A proline sits at the heart of this site, in a loop where two lysines precede it and an aspartate, an arginine and a phenylalanine follow. The target is L-dopachrome isomerase from Salinivirgaceae, possibly a single domain of it, and the binder is a 63-residue minibinder. Every structure and binding effect here is computed, not measured.

Target sequence: MPYFKISMNKLLSGEQKHRALKSMHQLVVEALKKPDRFVMTSIADSQAMHFGLSDDPVAFVEFKSIGLPDTKALSAAICDLIMKEFDIEPDRVYIEFVDEPRNMFGHNRTTFEK

Starting binder: SLTAREQMRELVEEYRREFKGESPLFSAAFREISGKYRALAAQGKPNSPEAQALVDELSNLMV

Structure prediction before any mutation:
């Protein structure tokens, strides 16, 4: 059930988005070993954003999962992906990691609570 | 409530029904965790706290 979203101020082509969504999916599966069918990735480009009162390239990341170990390693991997795919410097990236309780994550008219 | 042994049986049945054919990384992680559980069960510890921890880890992998 991981959800990985990147919002940024840069404009991306359709091809850039499709390639990046695949790279994001692969990062999730490699890091969390989760089944493909529950991984959701999302990109929001061309967003009105400032960081430090600057219009320079910037990204905000939401990374949510049920079970979320080793966020320092994930932060590094996510920053590497963002640099490679979007040419946005790591020091202009914020990441919000959320380790969700099962009952706080809804799917298919219910939650993941047992 | 279910014991760790009963929970593991349900997770294995769910894996076979719902998750066969998933990525190699997921399948390898499933086999590693369930293998550790089987080793504990072979030591006579199928419902120990350690066994429950492996069940919980596997359950989190599958959602």
């Amino acid at each position: 059930m991981p959800y990985f979203k990147i919002s940024m101020n840069k404009l991306l082509s359709g091809e850039q988005k499709h390639r990046a969504l695949k790279s994001m999916h692969q990062l999730v599966v490699e890091a969390l070993k989760k089944p493909d069918r529950f991984v959701m990735t999302s990109i929001a480009d061309s967003q009105a954003m400032h960081f430090g009162l600057s219009d320079d390239p910037v990204a905000f990341v939401e990374f949510k999962s049920i079970g979320l170990p080793d966020t320092k390693a994930l932060s590094a991997a996510i920053c590497d992906l963002i640099m490679k795919e979007f040419d946005i410097e790591p020091d202009r990236v914020y990441i919000e990691f959320v380790d969700e309780p099962r009952n706080m994550f809804g799917h298919n008219r219910t939650t993941f609570e047992k | 409530s279910l014991t760790a042994r009963e929970q593991m049986r349900e997770l294995v049945e769910e894996y076979r029904r719902e998750f066969k054919g998933e990525s190699p990384l997921f399948s390898a992680a499933f086999r590693e965790i369930s293998g550790k559980y089987r080793a504990l069960a072979a030591q006579g510890k199928p419902n120990s706290p350690e066994a429950q921890a492996l069940v919980d880890e596997l359950s989190n992998l599958m959602v």

The binder's first two helices and the loop between them meet the target around that proline, P35, while its third helix and tail reach toward the target's M1, I66, R102 and F112. Each variant is built on the best binder so far, the working design. Changes are always in the binder, and the residues they touch belong to the target.

Is E to D at position 18 deleterious to predicted binding? The glutamate, in the first helix, makes a salt bridge and a backbone hydrogen bond with the target's R37.

Result: No, it is predicted to be neutral. The shorter aspartate keeps only the backbone bond, suggesting that the salt bridge adds little. The glutamate stays.

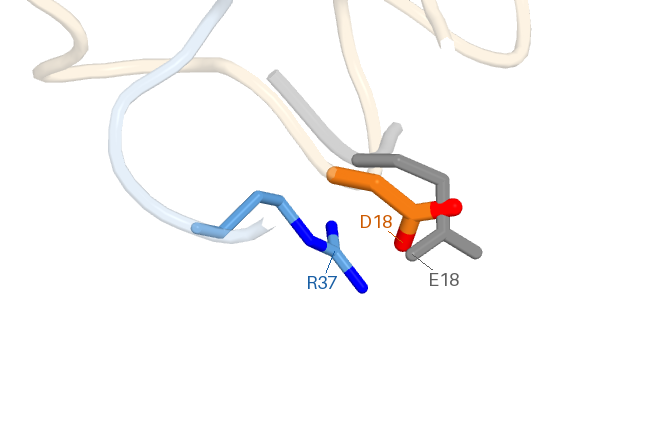
E to D at position 18 beside R37, with the old side chain gray, the new one orange and target residues blue. Each close-up shows one of several predicted models, with close polar atoms joined by dashes; the text counts only contacts that most of the models share.

Which is predicted to bind more strongly, the working design or F to N at position 26? This second-helix phenylalanine lies against the target's K33, K34 and P35.

Result: Neither; they look equivalent in the prediction. Asparagine hydrogen-bonds to the backbone of K33, perhaps offsetting the lost packing, and the binder's E18 drops its salt bridge. The phenylalanine stays.

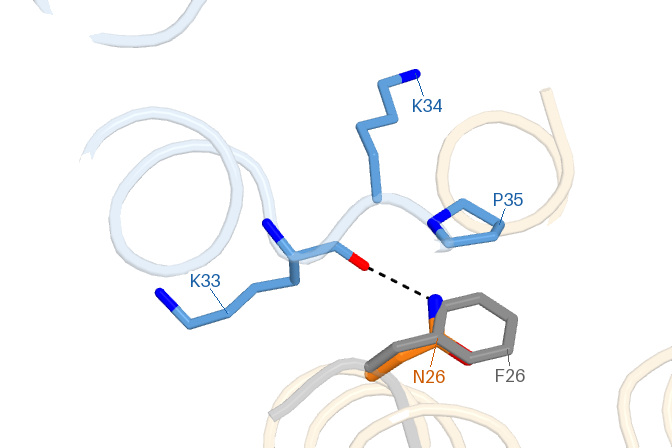
F to N at position 26, with the target's K33, K34 and P35.

Would L to F at position 61 be expected to hurt how the binder sticks? The leucine, in the third helix, rests on the target's K33.

Result: Yes, it's predicted to hurt. The variant cannot be placed reliably on the target; possibly the ring fits the leucine's space poorly.

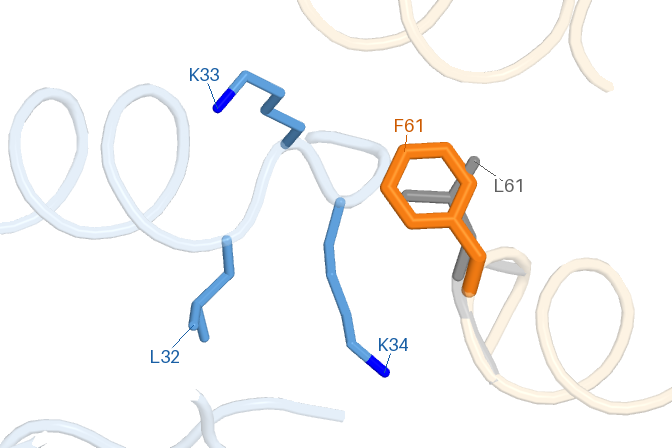
L to F at position 61, near the target's L32, K33 and K34.

Should we expect L to F at position 61, paired with V to L at position 63, to leave binding intact? Besides the leucine's contact with K33, this involves the terminal valine, which touches the target's I66 and F112 and shares a backbone hydrogen bond with M1.

Result: No, expect a change for the worse, again with an uncertain pose. The change at 61 already hurts alone, so we learn only that leucine at 63 doesn't rescue it.

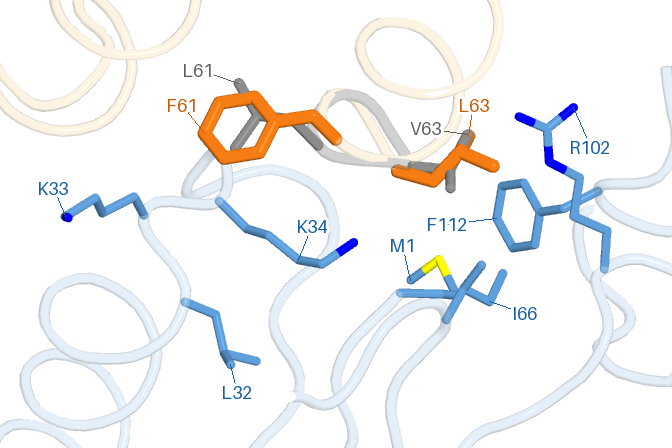
L to F at position 61 and V to L at position 63, with target residues including M1, K33, I66 and F112.

Is L to V at position 25, together with N to E at position 60, deleterious? The second-helix leucine touches the target's V29, E30 and K33. The third-helix asparagine hydrogen-bonds to R102 and, through its backbone, to K34.

Result: No, the pair is predicted to be advantageous, and it enters the working design. Valine keeps V29 and K33. Glutamate retains the backbone bond and trades R102 for packing on I66 and G67. Its charge may suit this lysine- and arginine-rich surface, but neither change can be credited separately.

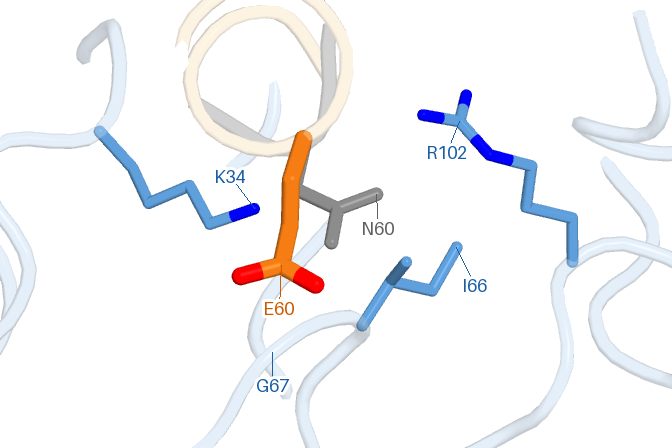
N to E at position 60, with the target's K34, I66, G67 and R102.

How does V to S at position 63 rank against the working design? The valine now nestles against the target's I66, R102 and F112, with its backbone bonded to M1.

Result: The working design is predicted to bind far more strongly, and the variant has no dependable pose. A small polar serine probably cannot cover this largely greasy patch.

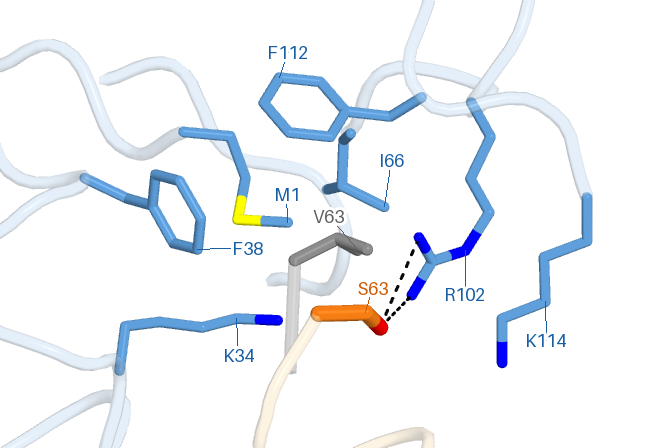
V to S at position 63, with target residues including M1, I66, R102 and F112.

Would F to L at position 19 hurt? This first-helix ring contacts the target's P35, R37 and F38.

Result: Yes, the modelled binding weakens. Leucine keeps P35 and R37 but misses F38. The binder's E22 and S23 gain hydrogen bonds to R37 and D36, respectively, yet these apparently don't replace the contact between two aromatic rings.

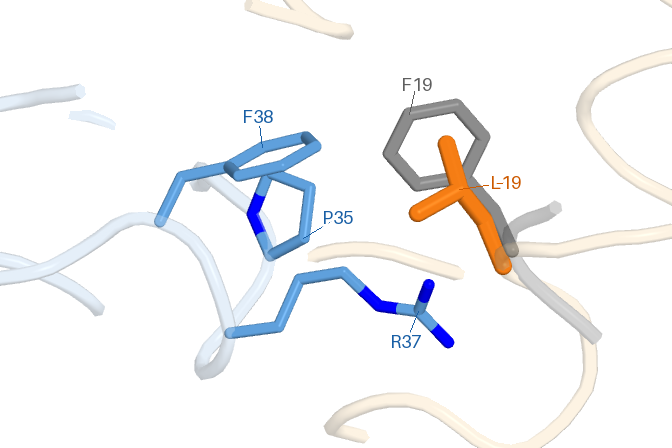
F to L at position 19, with the target's P35, R37 and F38.

Should we expect E to K at position 22, plus V to H at position 25, to leave binding intact or change it? The loop glutamate touches the target's P35 and R37 and hydrogen-bonds to the backbone of D36, despite their matching charges. The valine touches V29 and K33.

Result: Change it, much for the worse, in a prediction that yields no trustworthy pose. Lysine might be repelled by R37, or histidine might fit badly; the pair doesn't tell us which.

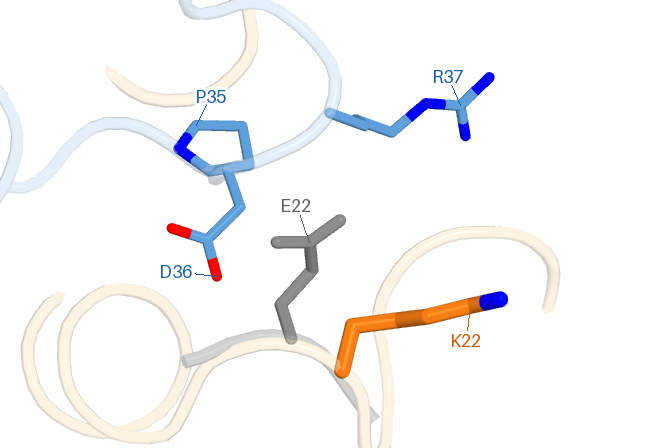
E to K at position 22, laid onto the earlier design's pose beside the target's P35, D36 and R37.

Is F to M at position 26, with E to M at position 60, deleterious? The ring covers the target's K33 through P35, while the glutamate touches I66 and G67 and bonds to K34 through its backbone.

Result: Yes, severely so in the prediction, with no clear placement on the target. A ring and a charge disappear together, and either loss could be responsible.

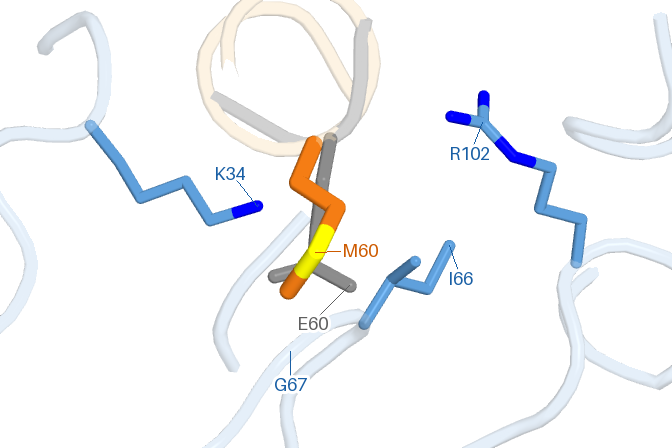
E to M at position 60, laid onto the earlier design's pose near the target's K34, I66, G67 and R102.

Which is expected to bind more strongly, the working design or F to I at position 26 alone? The contacts at stake are again the target's K33, K34 and P35.

Result: The working design, by a wide predicted margin; the variant finds no convincing pose. Branched isoleucine may offer neither the flat face of phenylalanine nor the hydrogen bond that asparagine made in the starting binder.

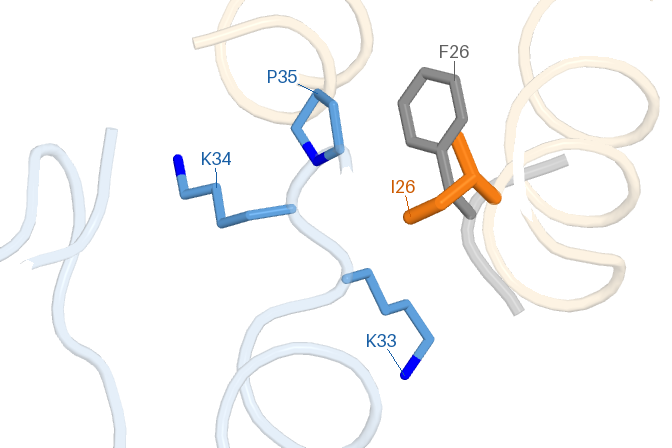
F to I at position 26, with the target's K33, K34 and P35.

Would L to V at position 61 hurt? The leucine leans on the target's K33.

Result: Yes, it's predicted to hurt. Valine only grazes K33, K34 and P35. With both a larger and a smaller residue faring worse, leucine seems to have the reach and shape this spot needs.

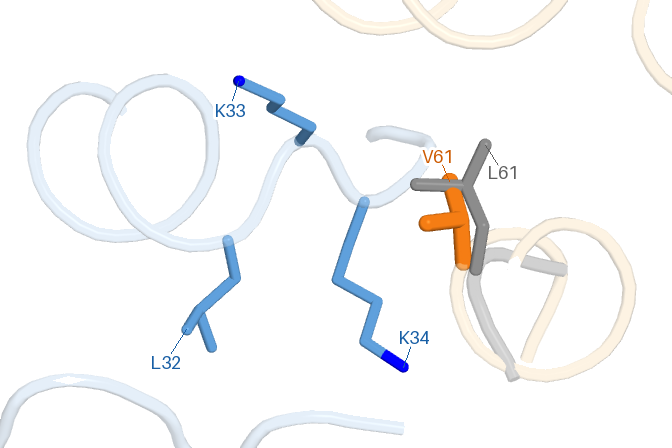
L to V at position 61, near the target's L32, K33 and K34.

Should we expect S to N at position 23 to alter binding? The serine, in the loop after the first helix, just brushes the target's V29 and D36.

Result: Yes, expect a large change for the better, and this variant becomes the working design. Asparagine packs against D36 and hydrogen-bonds both to it and to the backbone of K34. Elsewhere, the binder's E22 gains a bond to the backbone of R37, while its S59 loses a backbone bond to R102. The longer amide likely reaches polar partners that serine could not.

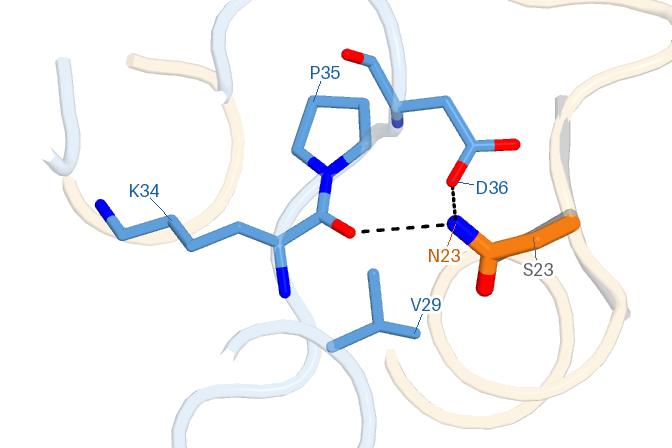
S to N at position 23, with the target's V29, K34, P35 and D36.

Is E to Q at position 18 deleterious? The glutamate still holds the target's R37 by a salt bridge and a backbone hydrogen bond.

Result: No, it is computed to be neutral. Glutamine keeps the backbone bond and replaces the salt bridge with a hydrogen bond, so the charge appears dispensable. The glutamate stays.

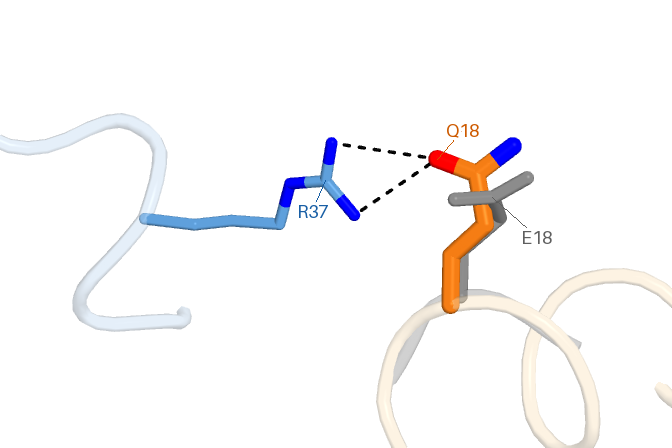
E to Q at position 18, beside the target's R37.

How does M to F at position 62 rank against the working design? This third-helix methionine has only a glancing contact with the target's F38.

Result: The working design is predicted to be much stronger. Phenylalanine hardly meets F38 either, so the local contacts don't explain the drop. The binder's V63 picks up R102, but its E22 loses packing on D36 and the bond to R37's backbone, hinting that the ring shifts the wider fit.

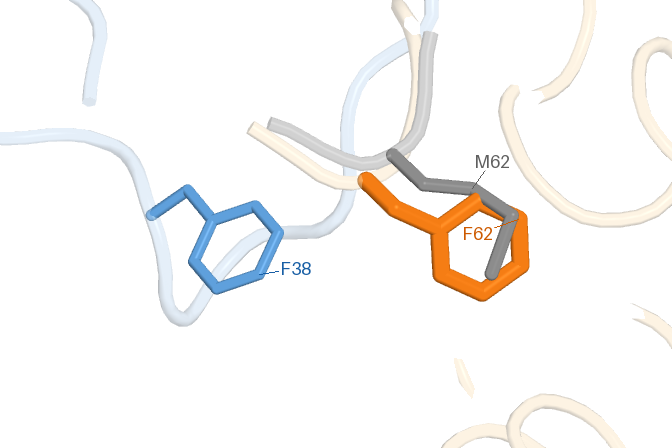
M to F at position 62, near the target's F38.

Would E to I at position 18 hurt? Here a nonpolar side chain replaces the glutamate that pairs with the target's R37.

Result: No, the prediction shows no real effect, and the working design stands. Only the backbone hydrogen bond remains. Every residue tried here keeps that bond, which suggests the side chain matters little.

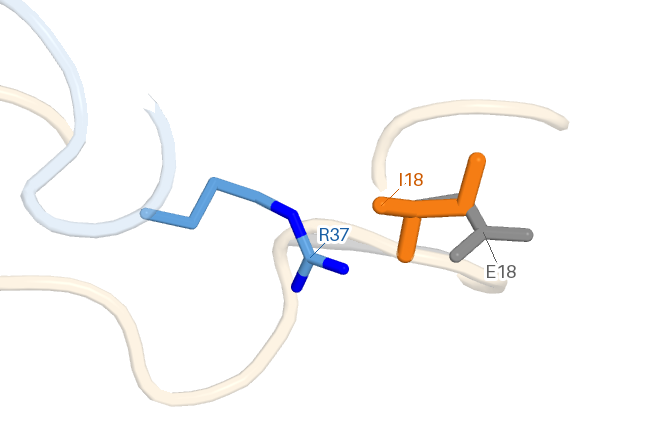
E to I at position 18, beside the target's R37.

With the binder's N23 in place, should we expect F to I at position 26 to leave binding intact? The ring still sits on the target's K33, K34 and P35.

Result: No, expect it to get much worse, once more without a reliable pose. The added hydrogen bonds nearby apparently cannot make up for isoleucine here.

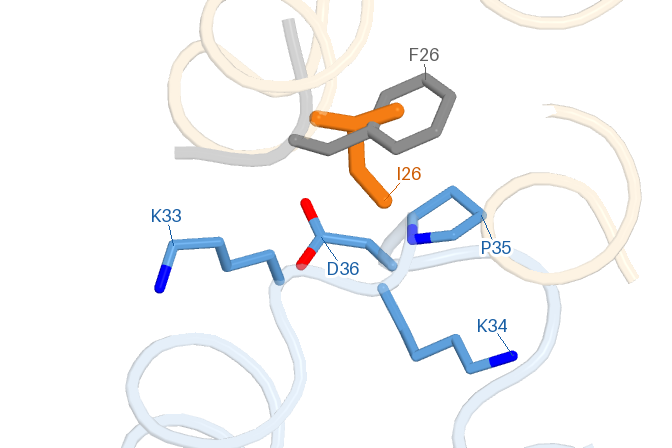
F to I at position 26, laid onto the earlier design's pose along the target's K33 through D36.

Is F to W at position 26 deleterious? This puts a larger aromatic where phenylalanine spans the target's K33, K34 and P35.

Result: Yes, it is predicted to be strongly deleterious. Tryptophan keeps K34 and P35 but loses K33. The binder's A29 also leaves K33, and its E60 leaves I66 and G67. New contacts, including a salt bridge from the binder's E14 to K114, don't compensate. The bulkier ring probably pushes the binder out of position.

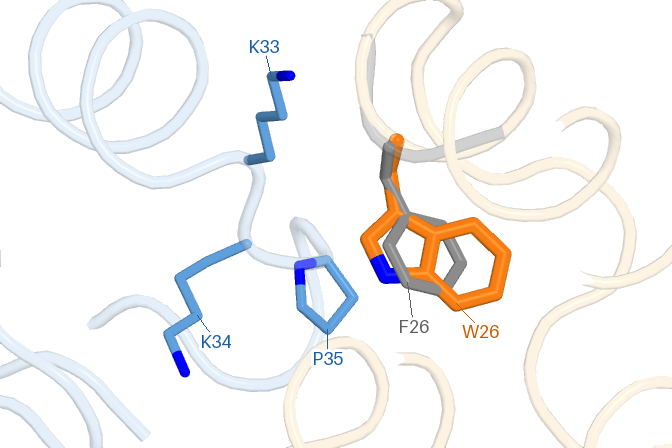
F to W at position 26, with the target's K33, K34 and P35.

Which is predicted to bind more strongly, the working design or V to Y at position 25? The valine contacts the target's V29 and K33.

Result: Neither; their predicted binding looks equivalent, so valine stays. Tyrosine keeps both contacts and adds packing and a hydrogen bond with E30. The binder's N23 also gains V29, and its S59 regains the backbone bond to R102. There seems to be room here, though filling it brings no clear benefit.

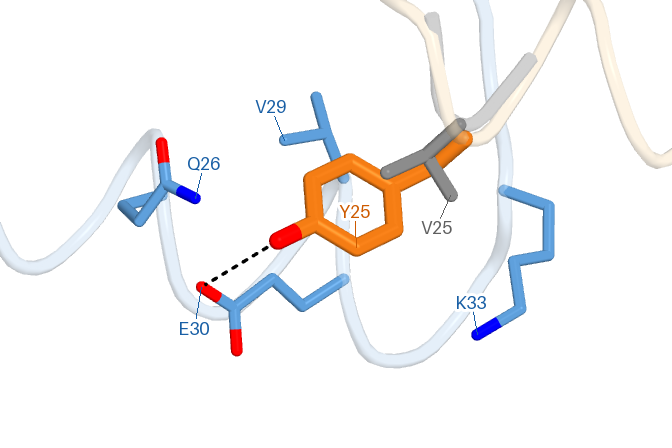
V to Y at position 25, with the target's Q26, V29, E30 and K33.

The best design overall carries S to N at position 23, L to V at position 25 and N to E at position 60. It is predicted to bind far better than the starting binder, with a confidently modelled interface.

Final binder: SLTAREQMRELVEEYRREFKGENPVFSAAFREISGKYRALAAQGKPNSPEAQALVDELSELMV

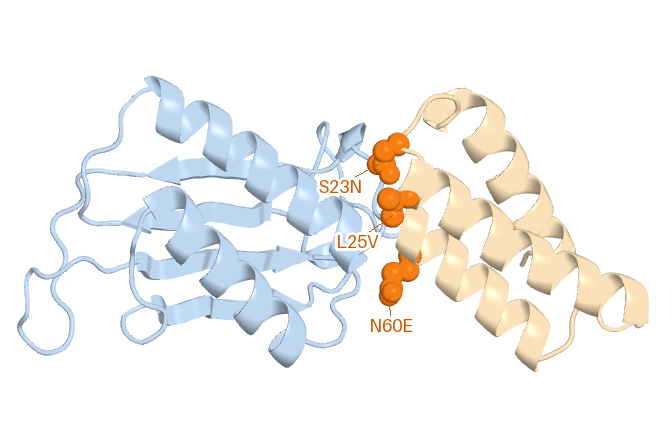
The whole final complex, with the target pale blue, the binder pale orange and side chains that differ from the start as orange spheres.

So what does this target want? The predictions favor a close fit around its K33 to F38 stretch. On the binder, that means phenylalanine at 19 to reach F38, phenylalanine at 26 across K33 to P35, leucine at 61 against K33, and asparagine at 23 to hydrogen-bond with K34 and D36. At the tail, they favor a nonpolar valine at 63 against the target's I66 and F112. Glutamates at 22 and 60 belong to the favored design, though neither was changed alone. Position 18 tolerates varied side chains, and 25 accepts valine or tyrosine.

The predictions argue against leucine at 19, phenylalanine or valine at 61, phenylalanine at 62 and serine at 63. They also disfavor isoleucine or tryptophan at 26, although asparagine was tolerated there in the starting binder. On this surface, they reward a side chain's shape and well-placed hydrogen bonds more than added bulk.